# A minibinder for the molybdopterin synthase sulfur carrier subunit

The surface this binder covers is a largely nonpolar patch of strands and loops, bordered by a short helix, several charged side chains and a proline-containing tail. It belongs to the molybdopterin synthase sulfur carrier subunit from Gemmatimonadota.

Target sequence: MEVTVLFFAAHRERVGTADVVVSLPDRATVGTLLSELRARGGGWADLPSAPAVAVNRSYANVDSELSDGDEVALIPPVAGG

The 75-residue minibinder meets it mainly through two helices.

Starting sequence: SRHNNRQFGQLVAEFRRQVELADRATDPAKKRSLKEQAQDSSEAGEYLVKNRPFSPELKRQFEEALAAWEKVRPQ

Structure prediction before any mutation:
């Protein structure tokens, strides 16, 4: 399946793009996606290991399953969050 | 939902803090770094609020933080 990942300001600067399409195995989770992004190395490895994430504009957990065509946004870190 | 409202409230609180710290910062590198963080929070907040119903109070708080950010951003 494929998902589109969105990056804002500082994350966008680190990875060099506002978005990327990522191919994932069926039943992949948010956690699977985050690992794949960081594995790209360079600026990608500087992404947070456990950021807040929105799937289709709704906050999701690391264990949330992704579906083909999902939009996944990395939300900037917050204190206490 | 209550989960989305809670998470968004945390983002708004952090955004407000970033704007306040950026406004007060005198070191140019620190001020730029805080402004980059605030810009990140503002973009994420606008993305989230565009098509999602959050509580009226949280939307108002976010709009107030945006107004404060617009005053700090050009500094």
């Amino acid at each position: 399946m494929e998902v589109t990942v969105l990056f804002f300001a500082a994350h966008r600067e680190r990875v060099g793009t506002a978005d990327v399409v990522v191919s994932l195995p069926d039943r992949a989770t948010v956690g699977t996606l985050l690992s794949e992004l960081r594995a790209r190395g360079g600026g990608w490895a500087d992404l947070p290991s456990a950021p807040a994430v929105a799937v289709n504009r709704s906050y999701a957990n690391v264990d949330s399953e992704l579906s083909d065509g999902d939009e996944v946004a990395l939300i900037p870190p917050v204190a206490g969050g | 939902s209550r989960h989305n409202n809670r998470q968004f409230g945390q983002l708004v609180a952090e955004f407000r803090r970033q704007v306040e710290l950026a406004d007060r910062a005198t070191d140019p590198a620190k001020k730029r770094s805080l402004k980059e963080q605030a810009q990140d929070s503002s973009e994420a907040g606008e993305y989230l609020v565009k098509n999602r119903p959050f509580s009226p109070e949280l939307k108002r708080q976010f709009e107030e933080a945006l107004a404060a950010w617009e005053k700090v951003r050009p500094q």

Every structure and outcome here reflects a computed view of the interface, and none comes from an experiment. Each round makes one or more changes to the parent, the best binder so far.

## The rim of the patch

Problem 1. Binder Asp40, in helix 2, rests against target Phe8, Ala9 and Pro76. Is D40S predicted to be deleterious to binding?

Solution. No, it is predicted to be highly advantageous, and the variant becomes the parent. Ser40 stays against Pro76 and hydrogen-bonds to the backbone of target Ala10. Binder Glu36, Gln39 and Lys50 gain contacts with target Ala10, Ala9 and Arg57, respectively. A small hydroxyl probably suits this snug site better than a carboxylate, which is costly to bury.

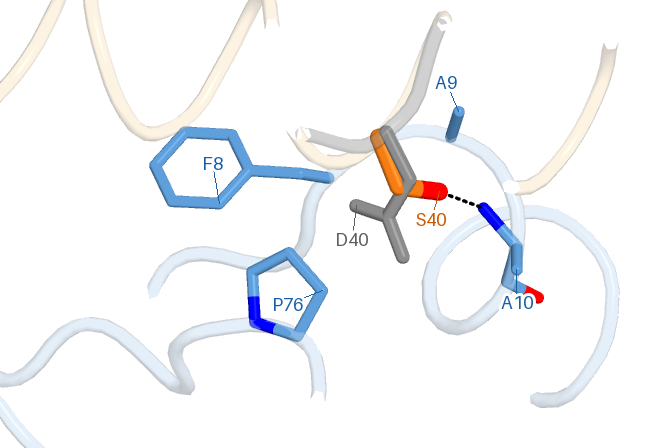
D40S, with the old side chain gray, the new one orange, and target Phe8, Ala9, Ala10 and Pro76 blue. Throughout, dashed lines are the polar contacts of just the one model drawn; the text goes by what most predictions agree on, which may be fewer bonds.

Problem 2. Binder Asn51, ending helix 2, has no lasting contact with the target. Is N51R likely to hurt the interaction?

Solution. Yes, it is expected to hurt badly, so the parent stays. Arg51 leans on target Arg57, which loses its contact with binder Lys50 and its hydrogen bonds with binder Tyr47 and Arg52. In this parent, the added arginine seems to displace useful neighbours.

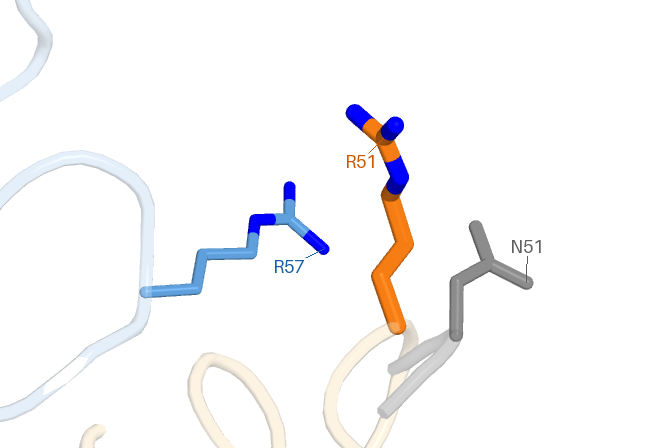
N51R beside target Arg57.

Problem 3. Binder Leu11, in helix 1, touches target Ile75 and Val78. Where does L11V stand relative to the parent in predicted binding?

Solution. Far behind, and it is dropped. Val11 only grazes target Tyr59 and Ile75, while binder Asn4 and Leu48 lose packing against target Tyr59 and Arg57, respectively. Valine is probably too short here, and it also favors helices less than leucine does.

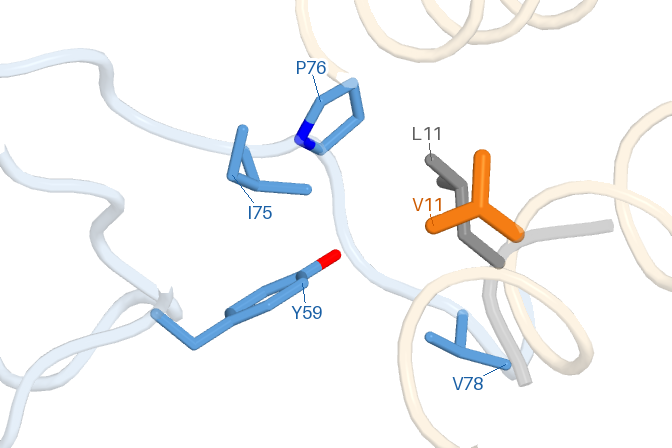
L11V with target Tyr59, Ile75, Pro76 and Val78.

Problem 4. Binder Glu14, in helix 1, lies against target Val78. Is E14S deleterious to binding?

Solution. No, it is predicted to be neutral, and Glu14 stays. Ser14 still touches Val78 and adds a hydrogen bond to its backbone, which may do little more than replace a bond to water.

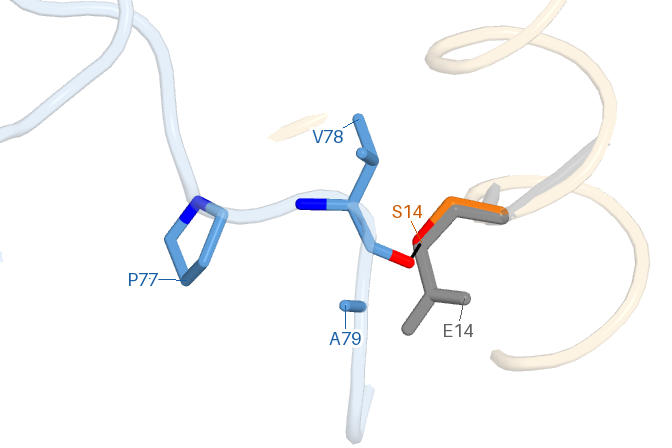
E14S near target Pro77, Val78 and Ala79.

Problem 5. Binder Glu36, in helix 2, contacts target Ala10. Is E36L likely to hurt the interaction?

Solution. No, it is predicted to help, and it joins D40S in the parent. Leu36 spreads across target Ala9, Ala10 and Glu13. The gain plausibly comes from covering the alanines while removing a negative charge near Glu13.

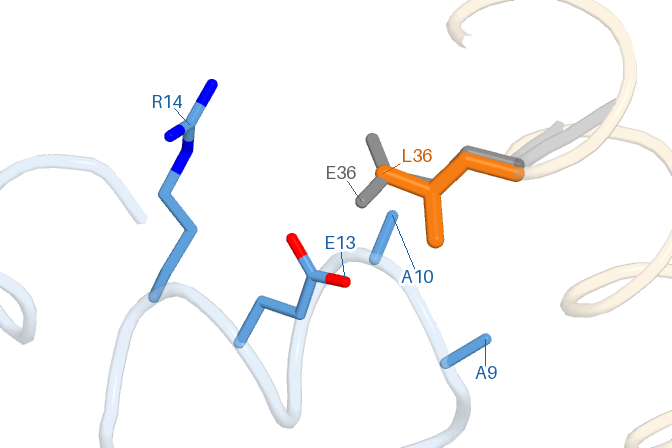
E36L facing target Ala9, Ala10, Glu13 and Arg14.

## Target Arg57 and the neighbouring strands

Problem 6. Binder Lys50, late in helix 2, runs alongside target Arg57. Where does K50D stand relative to the parent?

Solution. About level in predicted binding, so it is not adopted. Asp50 forms a salt bridge with Arg57, but the cost of shedding water from the charges may cancel their attraction.

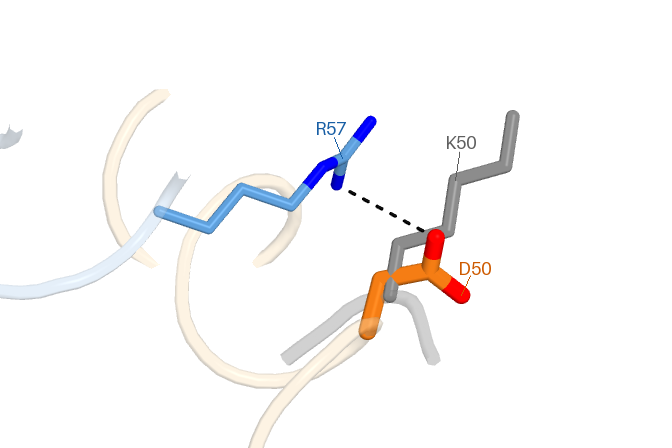
K50D beside target Arg57.

Problem 7. Binder Gln18, in helix 1, brushes target Pro77, while binder Leu48, in helix 2, nestles against target Arg57, Tyr59 and Ile75. Is Q18I/L48Y deleterious to binding?

Solution. Yes, severely so in the prediction, and neither change is kept. Ile18 finds no stable partner. Tyr48 retains the leucine's contacts and also reaches target Ala54, so the contacts do not explain the drop. The ring may crowd the site, but this round cannot separate the changes.

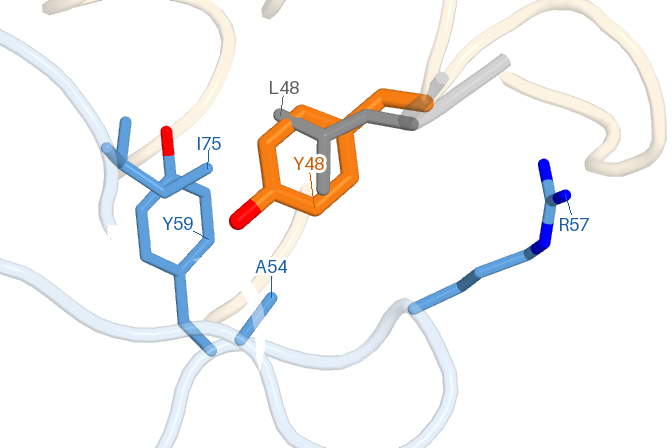
L48Y among target Ala54, Arg57, Tyr59 and Ile75.

Problem 8. Binder Gln7, in helix 1, touches target Tyr59. Binder Tyr47, in helix 2, lies across target Leu6, Phe8, Arg57, Glu71 and Ala73, hydrogen-bonding to Glu71 and, through its own backbone, to Arg57. Is Q7M/Y47D likely to hurt the interaction?

Solution. Yes, it is expected to hurt greatly, and the parent stands. The variant cannot be placed reliably on the target, so its contacts are unknown. Putting a carboxylate on nonpolar surface near Glu71 is a plausible cause, although Y47D is not tested alone.

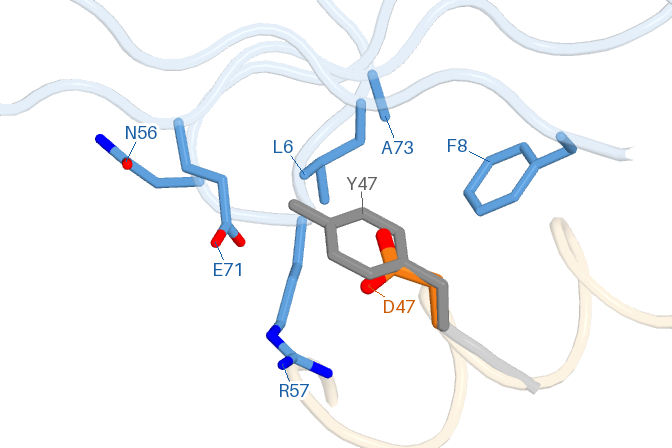
Y47D, with the variant laid onto the parent's pose, near target Leu6, Phe8, Arg57, Glu71 and Ala73.

Problem 9. The binder's own Phe8, in helix 1, skims target Tyr59, and binder Tyr47 fills the site just described. Where does F8H/Y47T stand relative to the parent?

Solution. Far behind in predicted binding, and it is discarded. Again no trustworthy arrangement of the complex emerges. Threonine probably cannot span the surface that tyrosine covers, though the histidine may also contribute.

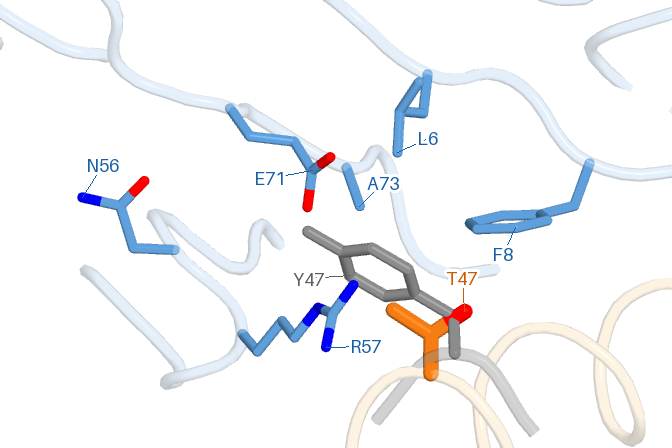
Y47T with target Leu6, Phe8, Arg57, Glu71 and Ala73.

Problem 10. Binder Tyr47 spans the target from Leu6 and Phe8 to Glu71. Is Y47N alone deleterious to binding?

Solution. Yes, it is predicted to be strongly deleterious, so tyrosine stays. Asn47 keeps only the contact with target Phe8 and the backbone hydrogen bond to target Arg57. This isolates the position and suggests that the ring's broad packing, its bond to Glu71, or both are important.

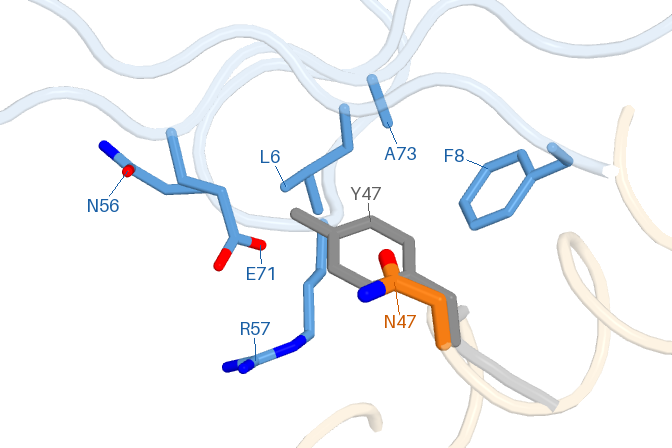
Y47N with target Leu6, Phe8, Arg57, Glu71 and Ala73.

Problem 11. Binder Lys50 still lies along target Arg57. Is K50R likely to hurt the interaction?

Solution. No, the modelled interaction stays about the same, and lysine is retained. Arg50 puts its positive charge close to Arg57 at no evident cost. With aspartate also tolerated, charge here appears to matter little.

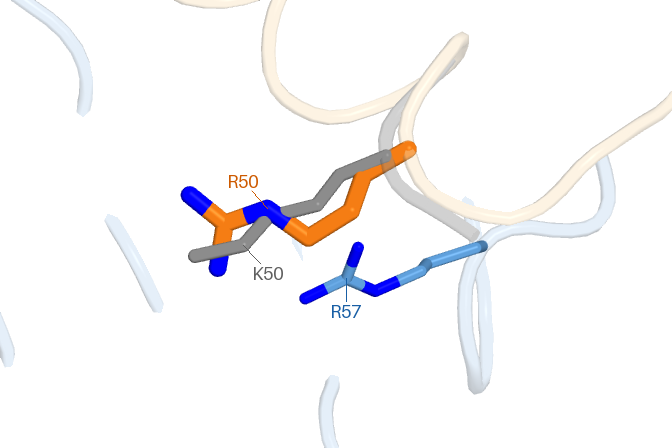
K50R beside target Arg57.

Problem 12. Binder Asn51 has no steady partner, while binder Arg52, in the following loop, touches target Arg57 and hydrogen-bonds to its backbone. Where does N51R/R52I stand relative to the parent?

Solution. Ahead in predicted binding, and both changes are carried forward. Arg51 forms a salt bridge with target Glu71 and a backbone hydrogen bond to Arg57, while Ile52 settles against target Arg57 and Ser58. Binder Phe54 reaches target Tyr59, although binder Tyr47 and Leu48 let go of Arg57.

N51R alone fares very poorly in round 2, so its effect appears to depend on context. Removing the adjacent arginine may free Arg51 to reach Glu71. However, R52I is never tested alone, and this parent also carries Leu36.

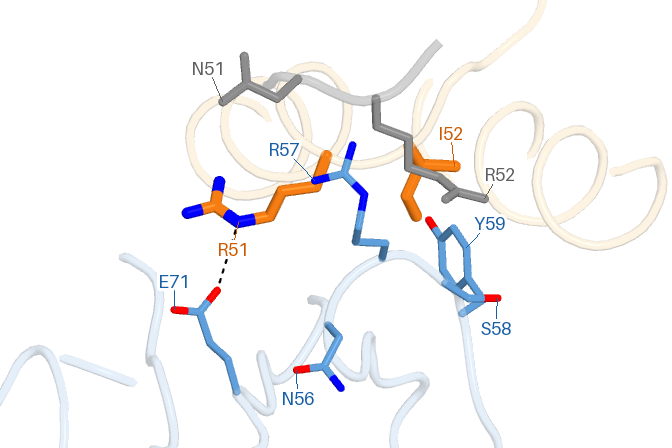
N51R/R52I with target Asn56, Arg57, Ser58, Tyr59 and Glu71.

## The target's Tyr59, short helix and tail

Problem 13. Binder Phe8 makes only glancing contact with target Tyr59. Is F8H alone deleterious to binding?

Solution. Yes, the predicted loss is large, and phenylalanine stays. His8 touches Tyr59 just as lightly, but other contacts shift. Binder Asn4 loses its hydrogen bond to target Ser58 and its packing against Tyr59, and binder Leu11 leaves target Ile75. Binder Arg32 gains a salt bridge with target Glu13, and binder Tyr47 regains target Arg57, without making up the loss. The phenylalanine may help hold helix 1 in position.

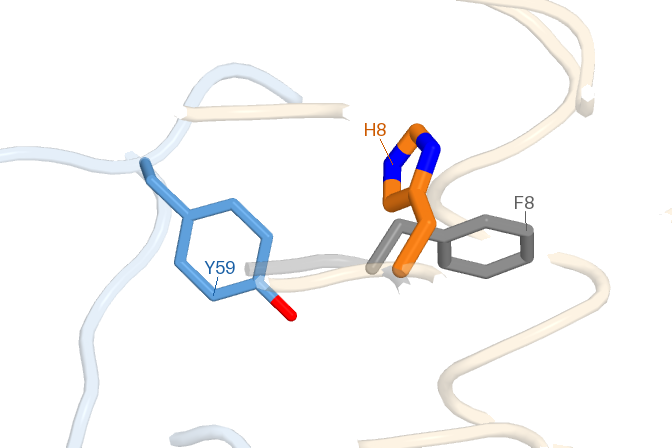
F8H near target Tyr59.

Problem 14. Binder Leu36 covers target Ala9, Ala10 and Glu13. Binder Glu43, also in helix 2, touches target Phe8 and Ala9, hydrogen-bonds to the Ala9 backbone and forms a salt bridge with target Arg12. Is L36A/E43N likely to hurt the interaction?

Solution. Yes, it is expected to hurt badly, and both changes are dropped. Ala36 falls out of contact and Asn43 merely brushes target Phe8. Binder Gln10 and Gln39 lose contacts, and Ser40 its hydrogen bond, though binder Asn4 and Ile52 gain some packing. Both shorter side chains probably loosen the hold on the target's helix, in unknown shares.

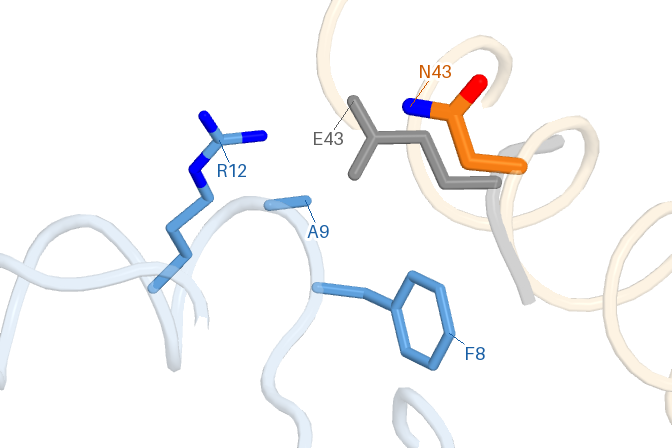
E43N facing target Phe8, Ala9 and Arg12.

Problem 15. Binder Gln7 rests on target Tyr59. Where does Q7M alone stand relative to the parent?

Solution. Level in predicted binding, so the parent is unchanged. Met7 rests on the same ring, apparently doing the same job. This points to Y47D as the likelier cause of the loss in round 8.

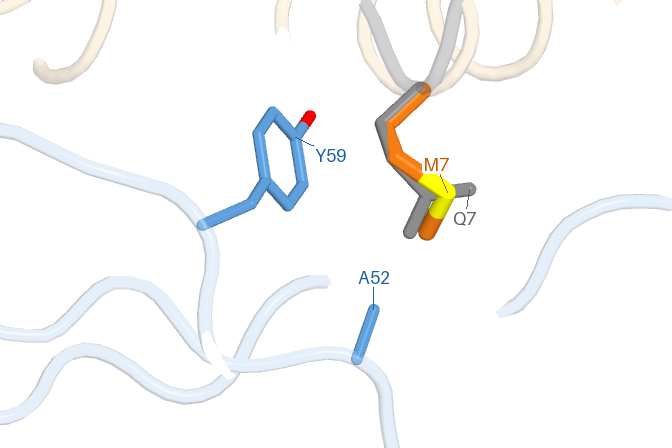
Q7M with target Ala52 and Tyr59.

Problem 16. Binder Glu14 now touches target Val78 and Ala79. Is E14D deleterious to binding?

Solution. No, it is computed to be neutral, and it is not adopted. Asp14 keeps only Val78, while target Ile75 trades its contact with binder Leu11 for one with binder Ala44. As with serine, the longer reach of glutamate seems unnecessary.

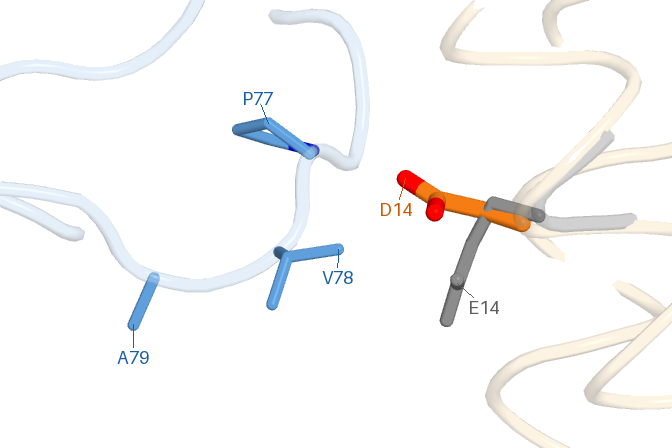
E14D near target Pro77, Val78 and Ala79.

Problem 17. Binder Glu43 lies on target Phe8 and Ala9, with polar links to the Ala9 backbone and target Arg12. Is E43F likely to hurt the interaction?

Solution. Yes, the predicted harm is large, so glutamate remains. Phe43 scarcely meets target Phe8, and binder Leu36 comes away from the target's helix, although binder Ile52 gains target Tyr59. A nonpolar ring can supply neither the hydrogen bond nor the salt bridge, which probably anchor this region.

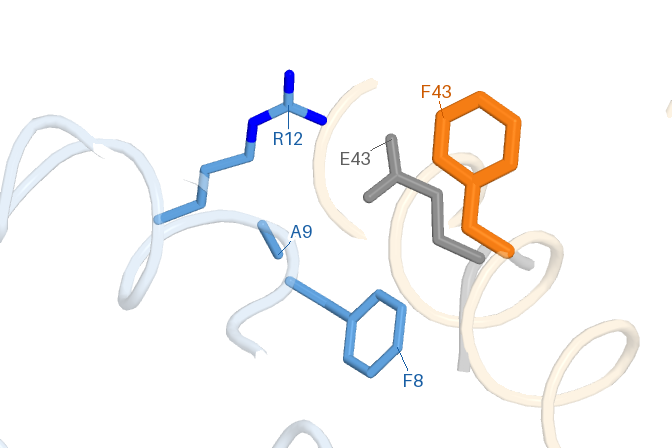
E43F facing target Phe8, Ala9 and Arg12.

Problem 18. In helix 1, binder Gln10 contacts target Val78, and binder Glu14 contacts target Val78 and Ala79. Where does Q10G/E14S stand relative to the parent?

Solution. About level in predicted binding, and neither change is kept. Gly10 hardly reaches Val78, while Ser14 stays against it. The original side chains seem to contribute little along the target's tail.

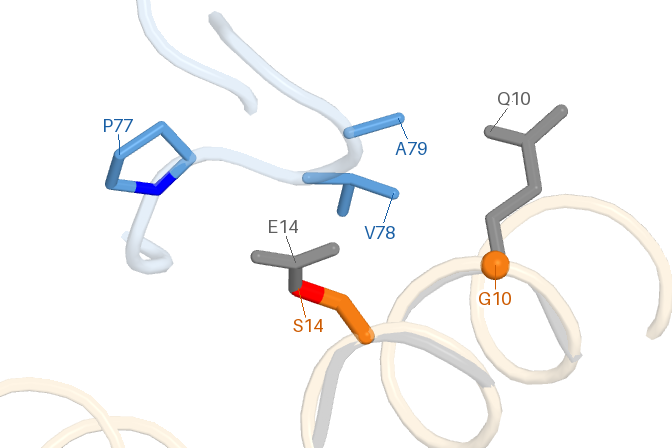
Q10G/E14S near target Pro77, Val78 and Ala79.

Problem 19. Binder Asn4, early in helix 1, touches target Tyr59 and hydrogen-bonds to its backbone and to target Ser58. Binder Ile52 sits against target Arg57 and Ser58. Is N4H/I52L deleterious to binding?

Solution. Yes, it is predicted to be deleterious, and the parent stands. His4 touches Tyr59 without the hydrogen bonds, and Leu52 meets Arg57 and Tyr59. Binder Leu11 loses target Ile75, and binder Arg51 loses its backbone bond to Arg57. The missing hydrogen bonds may explain the decline, but neither change is isolated.

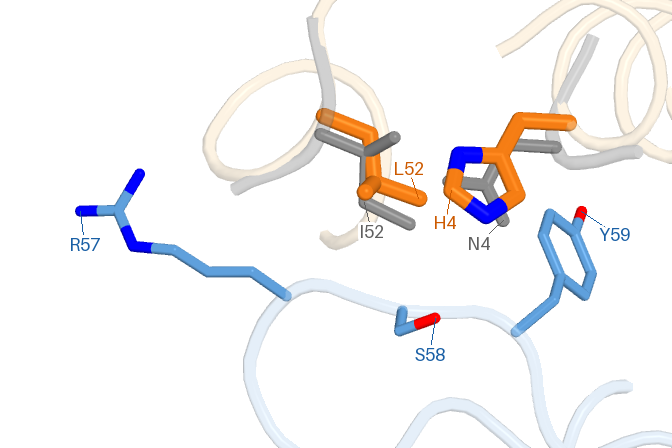
N4H/I52L with target Arg57, Ser58 and Tyr59.

## The whole interface

The best design is the parent formed in round 12, carrying E36L/D40S/N51R/R52I. Its predicted binding is far better than that of the start, and its interface is modelled with confidence.

Final sequence: SRHNNRQFGQLVAEFRRQVELADRATDPAKKRSLKLQAQSSSEAGEYLVKRIPFSPELKRQFEEALAAWEKVRPQ

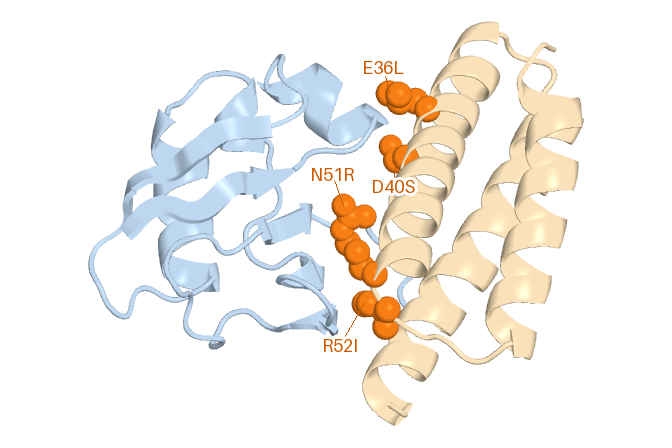
The final complex, with the target pale blue, the binder pale orange and the side chains that differ from the start as orange spheres.

Against the target's short helix, the predictions favor a binder with nonpolar leucine at 36, small uncharged serine at 40, and glutamate at 43 to reach target Arg12 and the Ala9 backbone. Over the strands they favor binder Tyr47 and Leu48, with Arg51 and Ile52 introduced together. In binder helix 1 they favor keeping hydrophobic Leu11 and Phe8, and probably Asn4 for its hydrogen bonds. Binder positions 7, 10, 14 and 50 tolerate the alternatives tried.

The predictions argue against acidic side chains at binder positions 36 and 40, small polar ones at 47, histidine at 8, valine at 11, phenylalanine at 43, and arginines at both 51 and 52. Tyrosine at 48 is suspect too, though it is tested only as part of a pair.